User: What is the target, and where does the binder sit?

Target: MEKEKSICFSLKRVNHIVERGIHTSLAAAGFDEITNMHGWILGFLYHAQQPVYQKDIESNFGIARSTVTNILQLMEKKGYLTRTTDEHDARLKRLELTELGKRVHLDTIAVIDSAHDTMEAGVTDEERRICFEVLEKICKNVEKITGGE

Starting binder: MSEEVKELFQLGPSADFSALGLYEMHKLFTILEKLQKGEKLTEDEVEFVKEMKRILEWIRRSSKNPFVKRLAERGLSVIDSILEKYEEQKRS

Predicted starting complex, target first:
Amino acid sequence: MEKEKSICFSLKRVNHIVERGIHTSLAAAGFDEITNMHGWILGFLYHAQQPVYQKDIESNFGIARSTVTNILQLMEKKGYLTRTTDEHDARLKRLELTELGKRVHLDTIAVIDSAHDTMEAGVTDEERRICFEVLEKICKNVEKITGGE
Amino acid sequence: MSEEVKELFQLGPSADFSALGLYEMHKLFTILEKLQKGEKLTEDEVEFVKEMKRILEWIRRSSKNPFVKRLAERGLSVIDSILEKYEEQKRS
């Protein structure tokens, strides 16, 4: 009995299934201990063009200092990054990716990219166009409920 | 440029730290790096940036969180810069 399915509830289910599928792919590739937060911190450090301090992780990700400290200690133990005390201010902990950390970032991105391609395999250009059109209609209808806030 | 990188990663936390979100942010940074090196974007890369623009425009328009709205606005500024550089390269 498929004729009365809610699109909105299906979107919630699809998003959950997609995220779990990506984590399954990461686990199969040997990255089962890389959490989403680890991945985002690796990416932030990978793309930074200036020194990054632990306080930058706290402020940019909105995470409590004790939680950030625990995450960074684990990542340092795994060899993904180093933490060094700033020579002019002992309260500052400078973060740098190791070569292993850089490779782990790129490898996890490649796994996610491959999983994404698999998930959309066989979707035609017309199906994509219609799908985005439907999603846009739903977004516009939500704006009627919120008053265009 | 380092401010642009920082602004883009601030959008990540607001978008819920998803694995797809990380992939999308990495892809945007790769595109920005290509433009900094003077490389031309492919049509697929341009379409991806335009799709990200539509998502950020929706977030700016629909989010009730003023912090998220401001972040979306900053992200759109970066994306507009990317698209403008692409149009300049296409004319040359």

Model: It is a MarR family transcriptional regulator from Bacillota. The site is mostly helical: the binder's first two helices and their connecting loop lie around the target's Trp40, Phe44, His47 and Ile109, while its third helix reaches the target's Arg128 and Glu143. All structures and binding effects here are a model's estimates, not measurements.

User: Is there any binding penalty from mutating the binder's serine 18 to lysine and glutamate 51 to tyrosine?

Model: Yes, a predicted penalty, so both are dropped. Originally, the backbone of loop residue Ser18 hydrogen-bonds to the target's Trp40, and Glu51 in helix 3 forms a salt bridge with the target's Arg128. Tyrosine lacks that charge, but the variant cannot be placed reliably, so the cause is unclear.

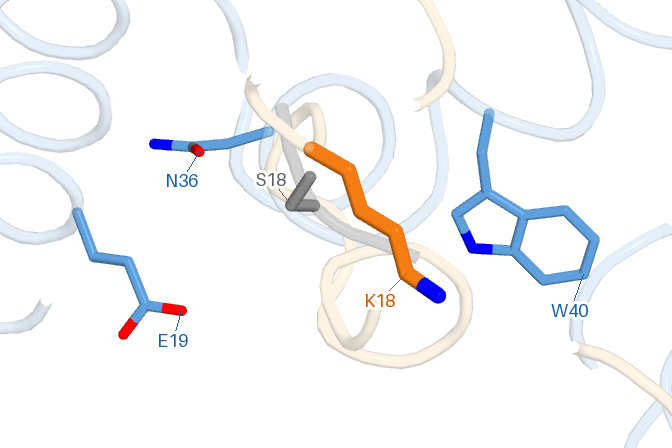
Serine 18 to lysine near the target's Asn36 and Trp40, with old side chains gray, new ones orange and target residues blue. These views use one predicted model apiece and draw its polar contacts as dashes; the description keeps to bonds found in a majority of the models.

User: Would it bind better or worse after proline 13 to arginine and alanine 19 to valine?

Model: Neither; predicted binding is similar, and the starting design stays. In the loop, Arg13 keeps proline's contact with the target's Phe61. Val19 still touches the target's Ile22 and adds His23, but loses a backbone hydrogen bond to Glu19.

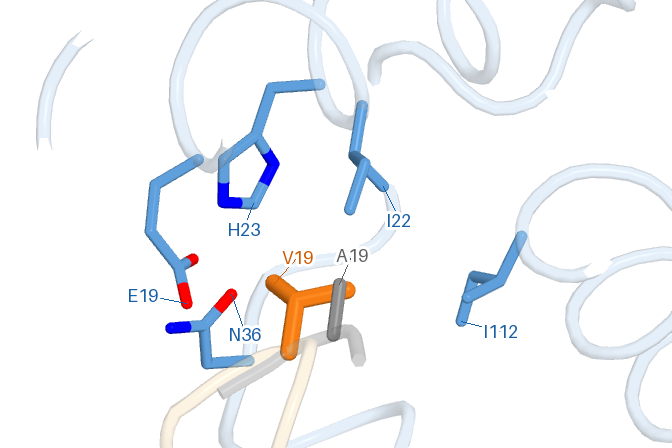
Alanine 19 to valine beside the target's Glu19, Ile22 and His23.

User: Do lysine 6 to valine and leucine 22 to proline leave binding intact?

Model: Yes, and they are predicted to improve it, making this the best design so far. In helix 1, Lys6 grazes the target's Asn60, whereas Val6 grazes Phe44. Pro22 keeps leucine's packing on the target's Gly39 and Trp40 but leaves Ile109, which the binder's Tyr23 picks up as the pose shifts. Proline's rigidity may suit this spot early in helix 2.

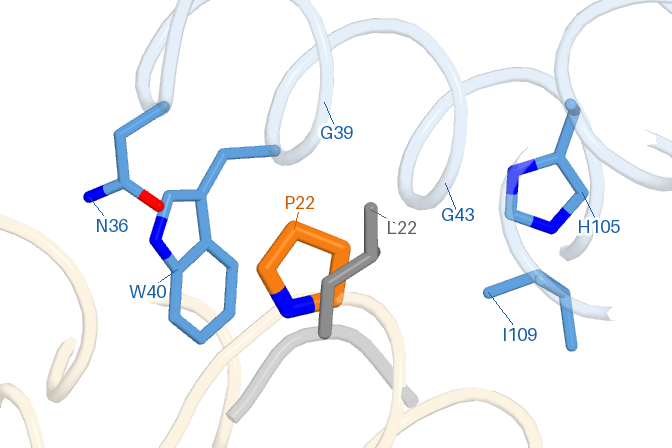
Leucine 22 to proline by the target's Gly39, Trp40 and Ile109.

User: I'm curious whether phenylalanine 9 to valine with phenylalanine 29 to threonine holds the target more firmly.

Model: No, less firmly in the model, so neither is kept. Phe9 in helix 1 spans the target's Trp40, Gly43, Phe44 and His47; valine reaches only Phe44, and the binder shifts. Thr29 in helix 2 still meets the target's His47, which makes losing the ring at position 9 the likelier cause.

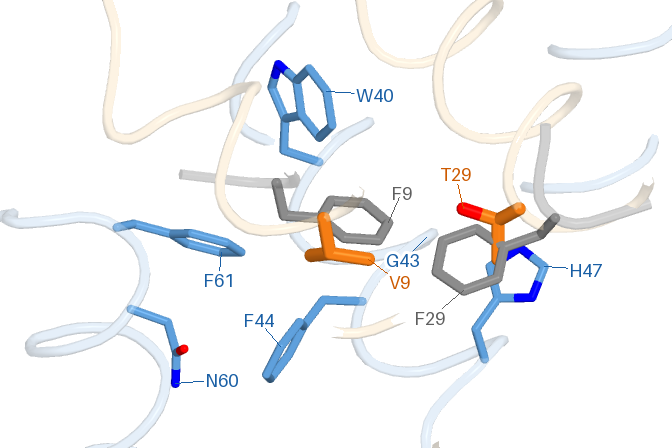
Phenylalanine 9 to valine and phenylalanine 29 to threonine around the target's Trp40, Phe44 and His47.

User: Any binding benefit from tryptophan 58 to threonine?

Model: No benefit or harm is predicted, and Trp58 stays. From helix 3 it only brushes the target's Cys139, so threonine's lack of contact probably costs little.

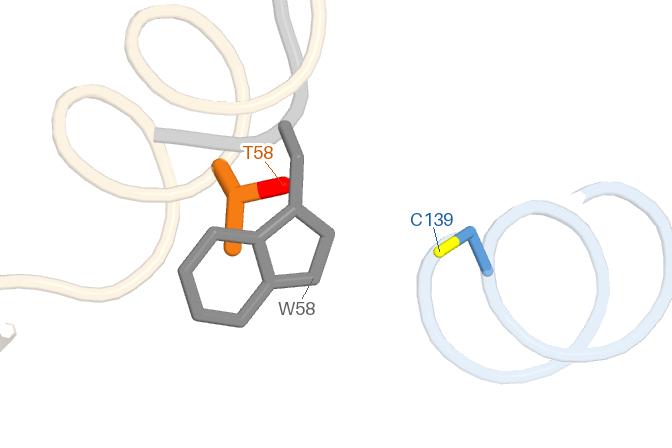
Tryptophan 58 to threonine near the target's Cys139.

User: Would the glutamine 10 to serine variant be preferred over the best design so far?

Model: No; neither is expected to bind better, so Gln10 remains. It rests against the target's Asn60 from helix 1, and serine hydrogen-bonds there instead. Either polar side chain seems adequate.

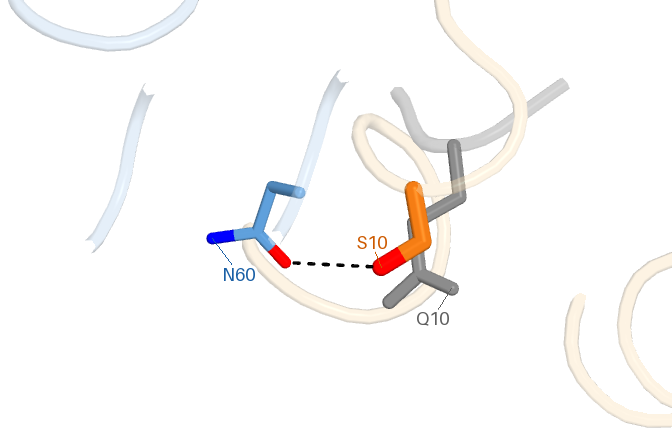
Glutamine 10 to serine beside the target's Asn60.

User: Any penalty from tyrosine 23 to phenylalanine with glutamate 51 to isoleucine?

Model: Yes, computed binding weakens, and both are discarded. Tyr23 lies against the target's Ile109, Ile112 and His116 and hydrogen-bonds to Asp113, while Glu51 now touches the target's Phe132. The variant has no dependable pose. The missing hydroxyl could matter, but so could Glu51, which is also replaced in the earlier variant that cannot be placed.

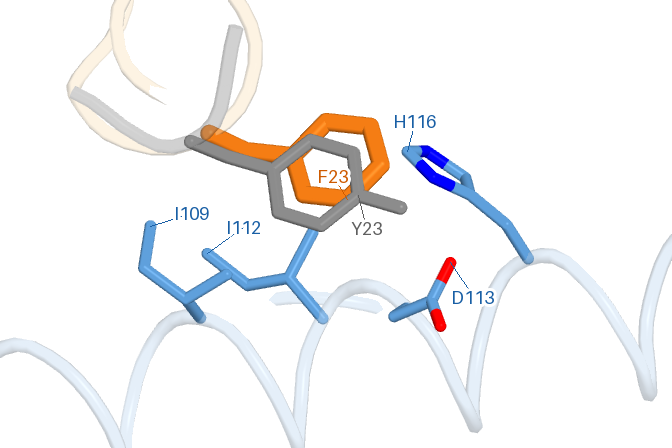
Tyrosine 23 to phenylalanine among the target's Ile109, Ile112, Asp113 and His116.

User: Is binding better or worse after phenylalanine 29 to methionine and valine 78 to alanine?

Model: About the same in the prediction, so neither is adopted. Methionine takes over the ring's packing against the target's His47, suggesting a flexible hydrophobe suffices. Position 78 in helix 4 has no lasting target contact either way.

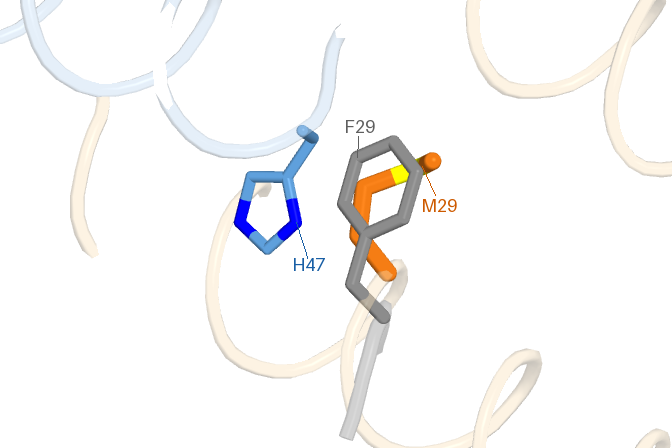
Phenylalanine 29 to methionine against the target's His47.

User: Does binding stay intact with glycine 12 to valine and proline 13 to valine?

Model: No, the pair is predicted to impair it and is left behind. Val12, ending helix 1, presses on the target's Trp40, which glycine only skims. Val13 keeps the target's Phe61 but trades Met37 for Trp40. The pose moves, and the binder's His26 loses its hydrogen bond to the target's His105, perhaps because branched side chains crowd this turn.

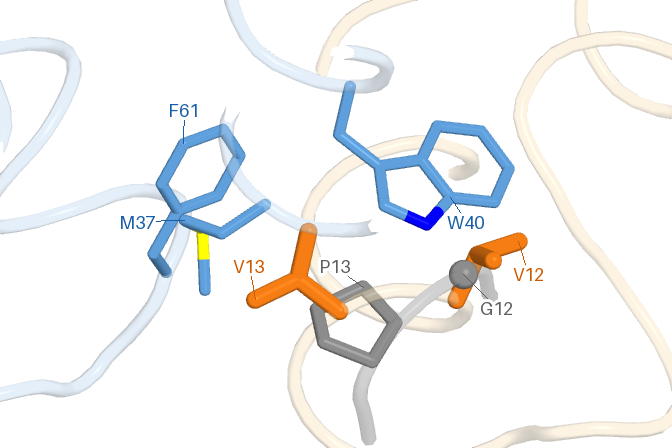
Glycine 12 and proline 13 to valine near the target's Met37, Trp40 and Phe61.

User: I wonder whether phenylalanine 9 to tyrosine with aspartate 44 to arginine gives a firmer hold.

Model: Yes, firmer as modelled, and this becomes the best design so far. Tyr9 keeps the packing on the target's Trp40, Gly43 and Phe44, adds Phe61, and hydrogen-bonds to His47 and the Gly43 backbone. In helix 3, Asp44 has no steady partner, whereas Arg44 pairs with the target's Asp125, despite lying against the like-charged Arg128. The binder's Glu47 also gains a salt bridge to that arginine. Either mutation could be responsible.

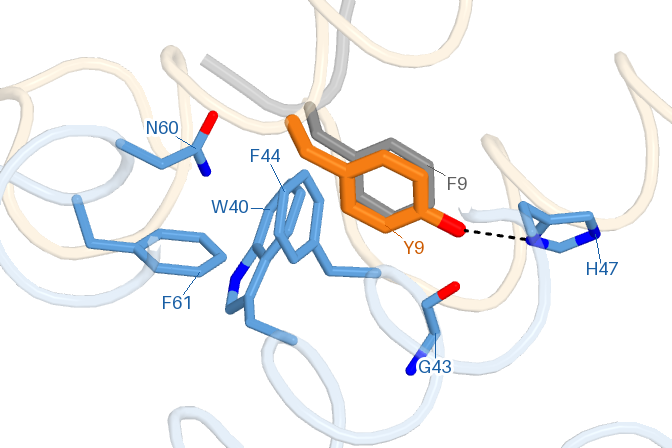
Phenylalanine 9 to tyrosine among the target's Trp40, Gly43, Phe44, His47 and Phe61.

User: Any benefit from tyrosine 9 to phenylalanine with glutamate 47 to lysine?

Model: None; the pair is a predicted liability and is not retained. Phe9 loses the hydroxyl's hydrogen bonds and the contact with the target's Phe61. Lys47 forfeits the bridge to the target's Arg128, and the binder's Arg44 switches from the target's Asp125 to Asp117. Both losses plausibly contribute.

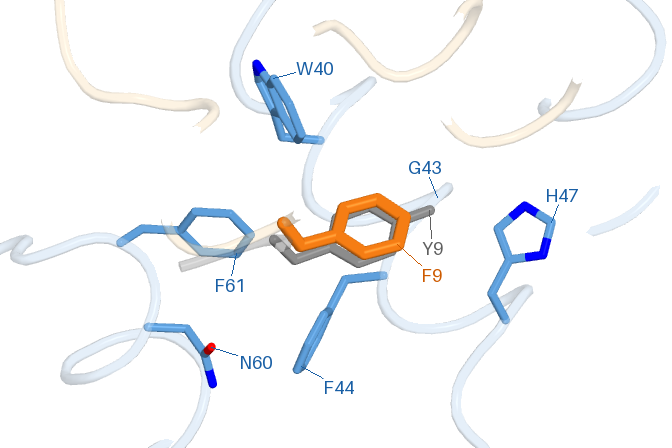
Tyrosine 9 to phenylalanine near the target's Gly43, His47 and Phe61.

User: Would serine 2 to leucine with glycine 21 to serine be preferred for engaging the target?

Model: Yes, it is expected to bind better and is now the best design so far. At the start of helix 1, Leu2 packs against the target's Gln49, which serine hardly reaches, and the binder's Glu3 joins it. Loop position 21 only brushes the target's Trp40 either way. The added packing may explain the gain, though it isn't isolated.

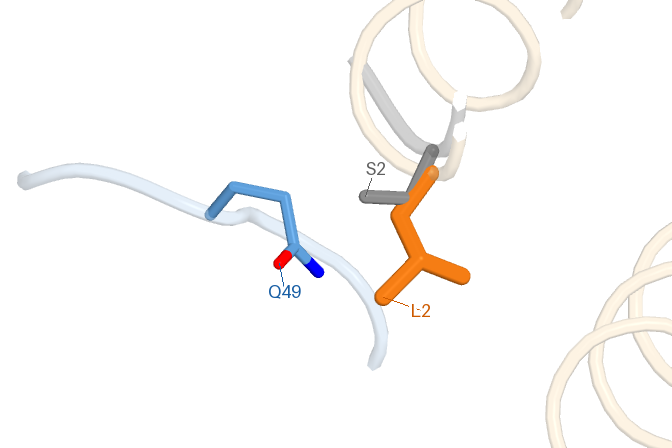
Serine 2 to leucine beside the target's Gln49.

User: Any penalty from proline 22 to leucine?

Model: Yes, a large predicted penalty, so Pro22 stays. Both residues touch the target's Gly39 and Trp40, but with leucine the binder's Tyr9 loses its hydrogen bonds and its contact with the target's Phe61. Proline therefore seems to help by positioning the rest of the interface.

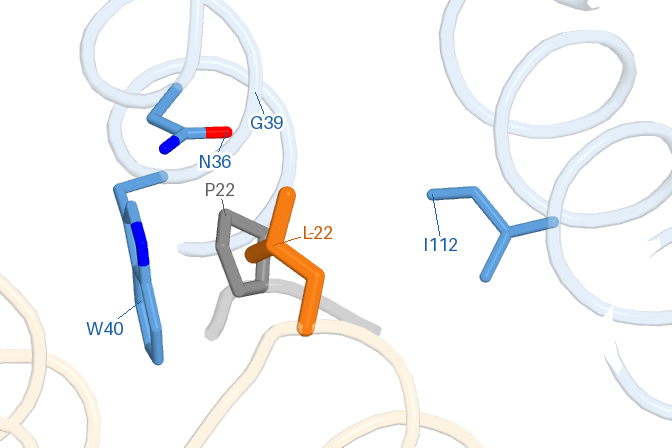
Proline 22 to leucine against the target's Gly39 and Trp40.

User: Better or worse after glutamate 3 to glutamine and arginine 61 to tyrosine?

Model: Neither, by the prediction, so these aren't carried forward. Gln3 loosens the contact with the target's Gln49. In helix 3, Tyr61 exchanges a salt bridge to the target's Glu143 for hydrogen bonds to Thr146 and the Gly148 backbone, apparently an even trade overall.

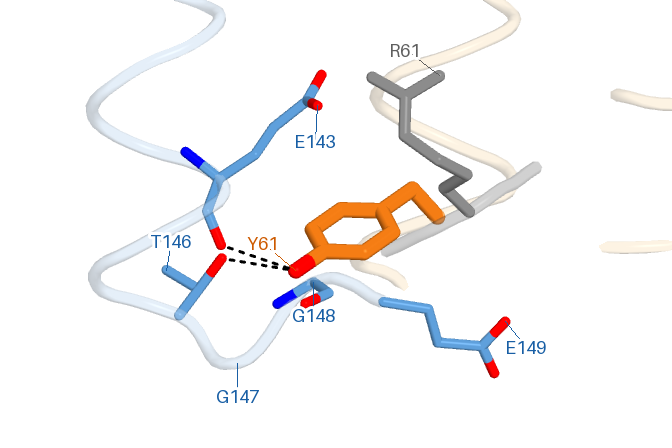
Arginine 61 to tyrosine near the target's Glu143, Thr146 and Gly148.

User: Does leucine 20 to valine leave binding intact?

Model: Yes, and modelled binding improves, making this the best design so far. Both side chains only graze the target's Trp40 from the loop, so the contacts don't explain the gain.

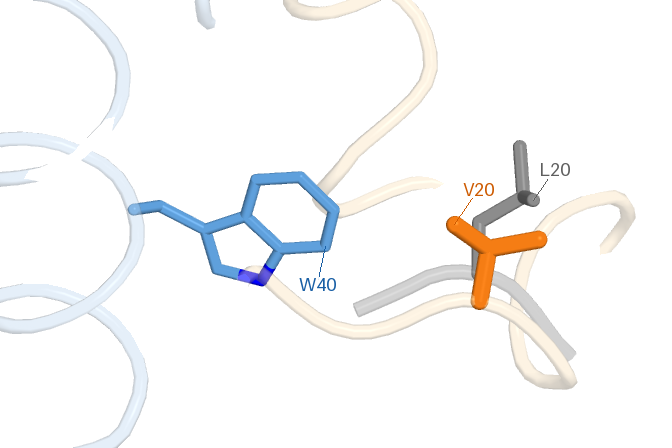
Leucine 20 to valine near the target's Trp40.

User: Is the target held more firmly with tyrosine 9 to leucine and alanine 15 to asparagine?

Model: No, far less firmly in the prediction, so both are dropped. Leu9 still touches the target's Trp40 and Phe44 but loses Gly43, Phe61 and the hydrogen bond to His47. Loop position 15 has no steady target contact either way, which points to the missing tyrosine.

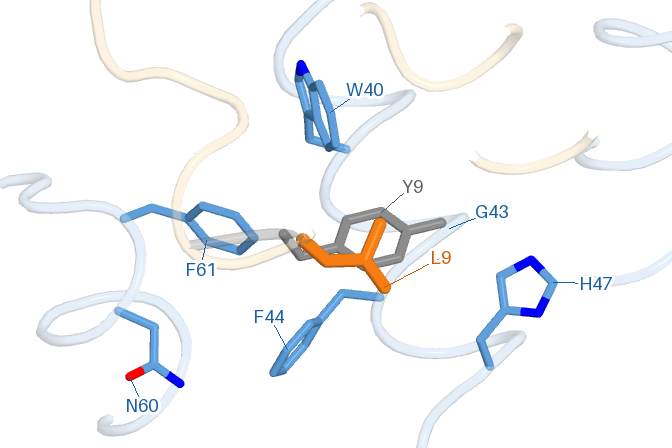
Tyrosine 9 to leucine among the target's Trp40, Gly43, Phe44 and His47.

User: Any benefit from phenylalanine 67 to arginine?

Model: No computed benefit or harm, and Phe67 stays. This helix 4 position makes no sustained target contact with either side chain.

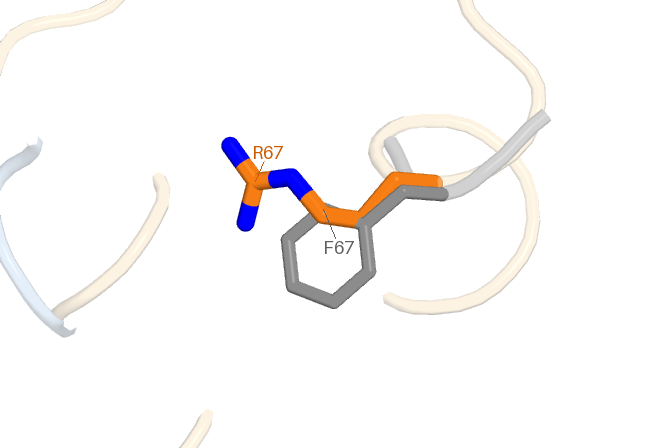
Phenylalanine 67 to arginine, with no target residue close enough to draw.

User: Which design comes out best overall?

Model: The one carrying Leu2, Val6, Tyr9, Val20, Ser21, Pro22 and Arg44. It is predicted to bind far better than the start, with a confidently modelled interface.

Final binder: MLEEVVELYQLGPSADFSAVSPYEMHKLFTILEKLQKGEKLTEREVEFVKEMKRILEWIRRSSKNPFVKRLAERGLSVIDSILEKYEEQKRS

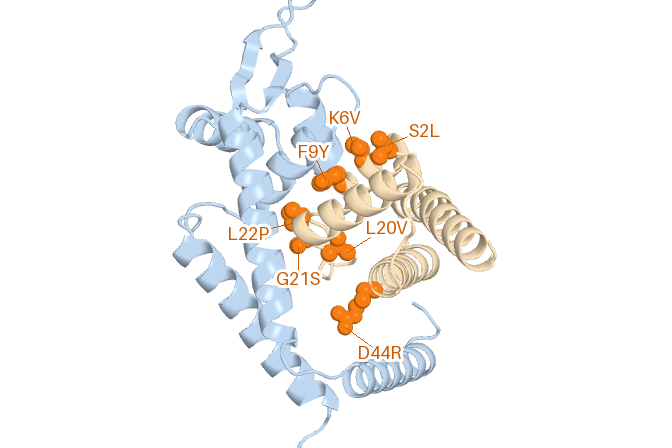
The final complex, with the target pale blue, the binder pale orange and side chains that differ from the start as orange spheres.

User: So what does this target want from a binder?

Model: The predictions favor tyrosine at binder position 9, its ring against the target's Trp40 and Phe44 and its hydroxyl bonding to Gly43 and His47. They favor proline at 22 over leucine, and valine over leucine at 20, each supported by a single mutation.

With less certainty, they favor keeping the binder's Tyr23 against the target's Ile109 and Asp113, hydrophobic side chains at binder positions 2 and 6, and complementary charges: binder Arg44 for the target's Asp125, and binder Glu47 for its Arg128. Binder positions 10, 29, 58, 61 and 67 tolerate the replacements tried.

Judging from paired mutations, the changes to avoid in the binder are aliphatic side chains at 9, valines at both 12 and 13, lysine at 47, and possibly replacing Glu51.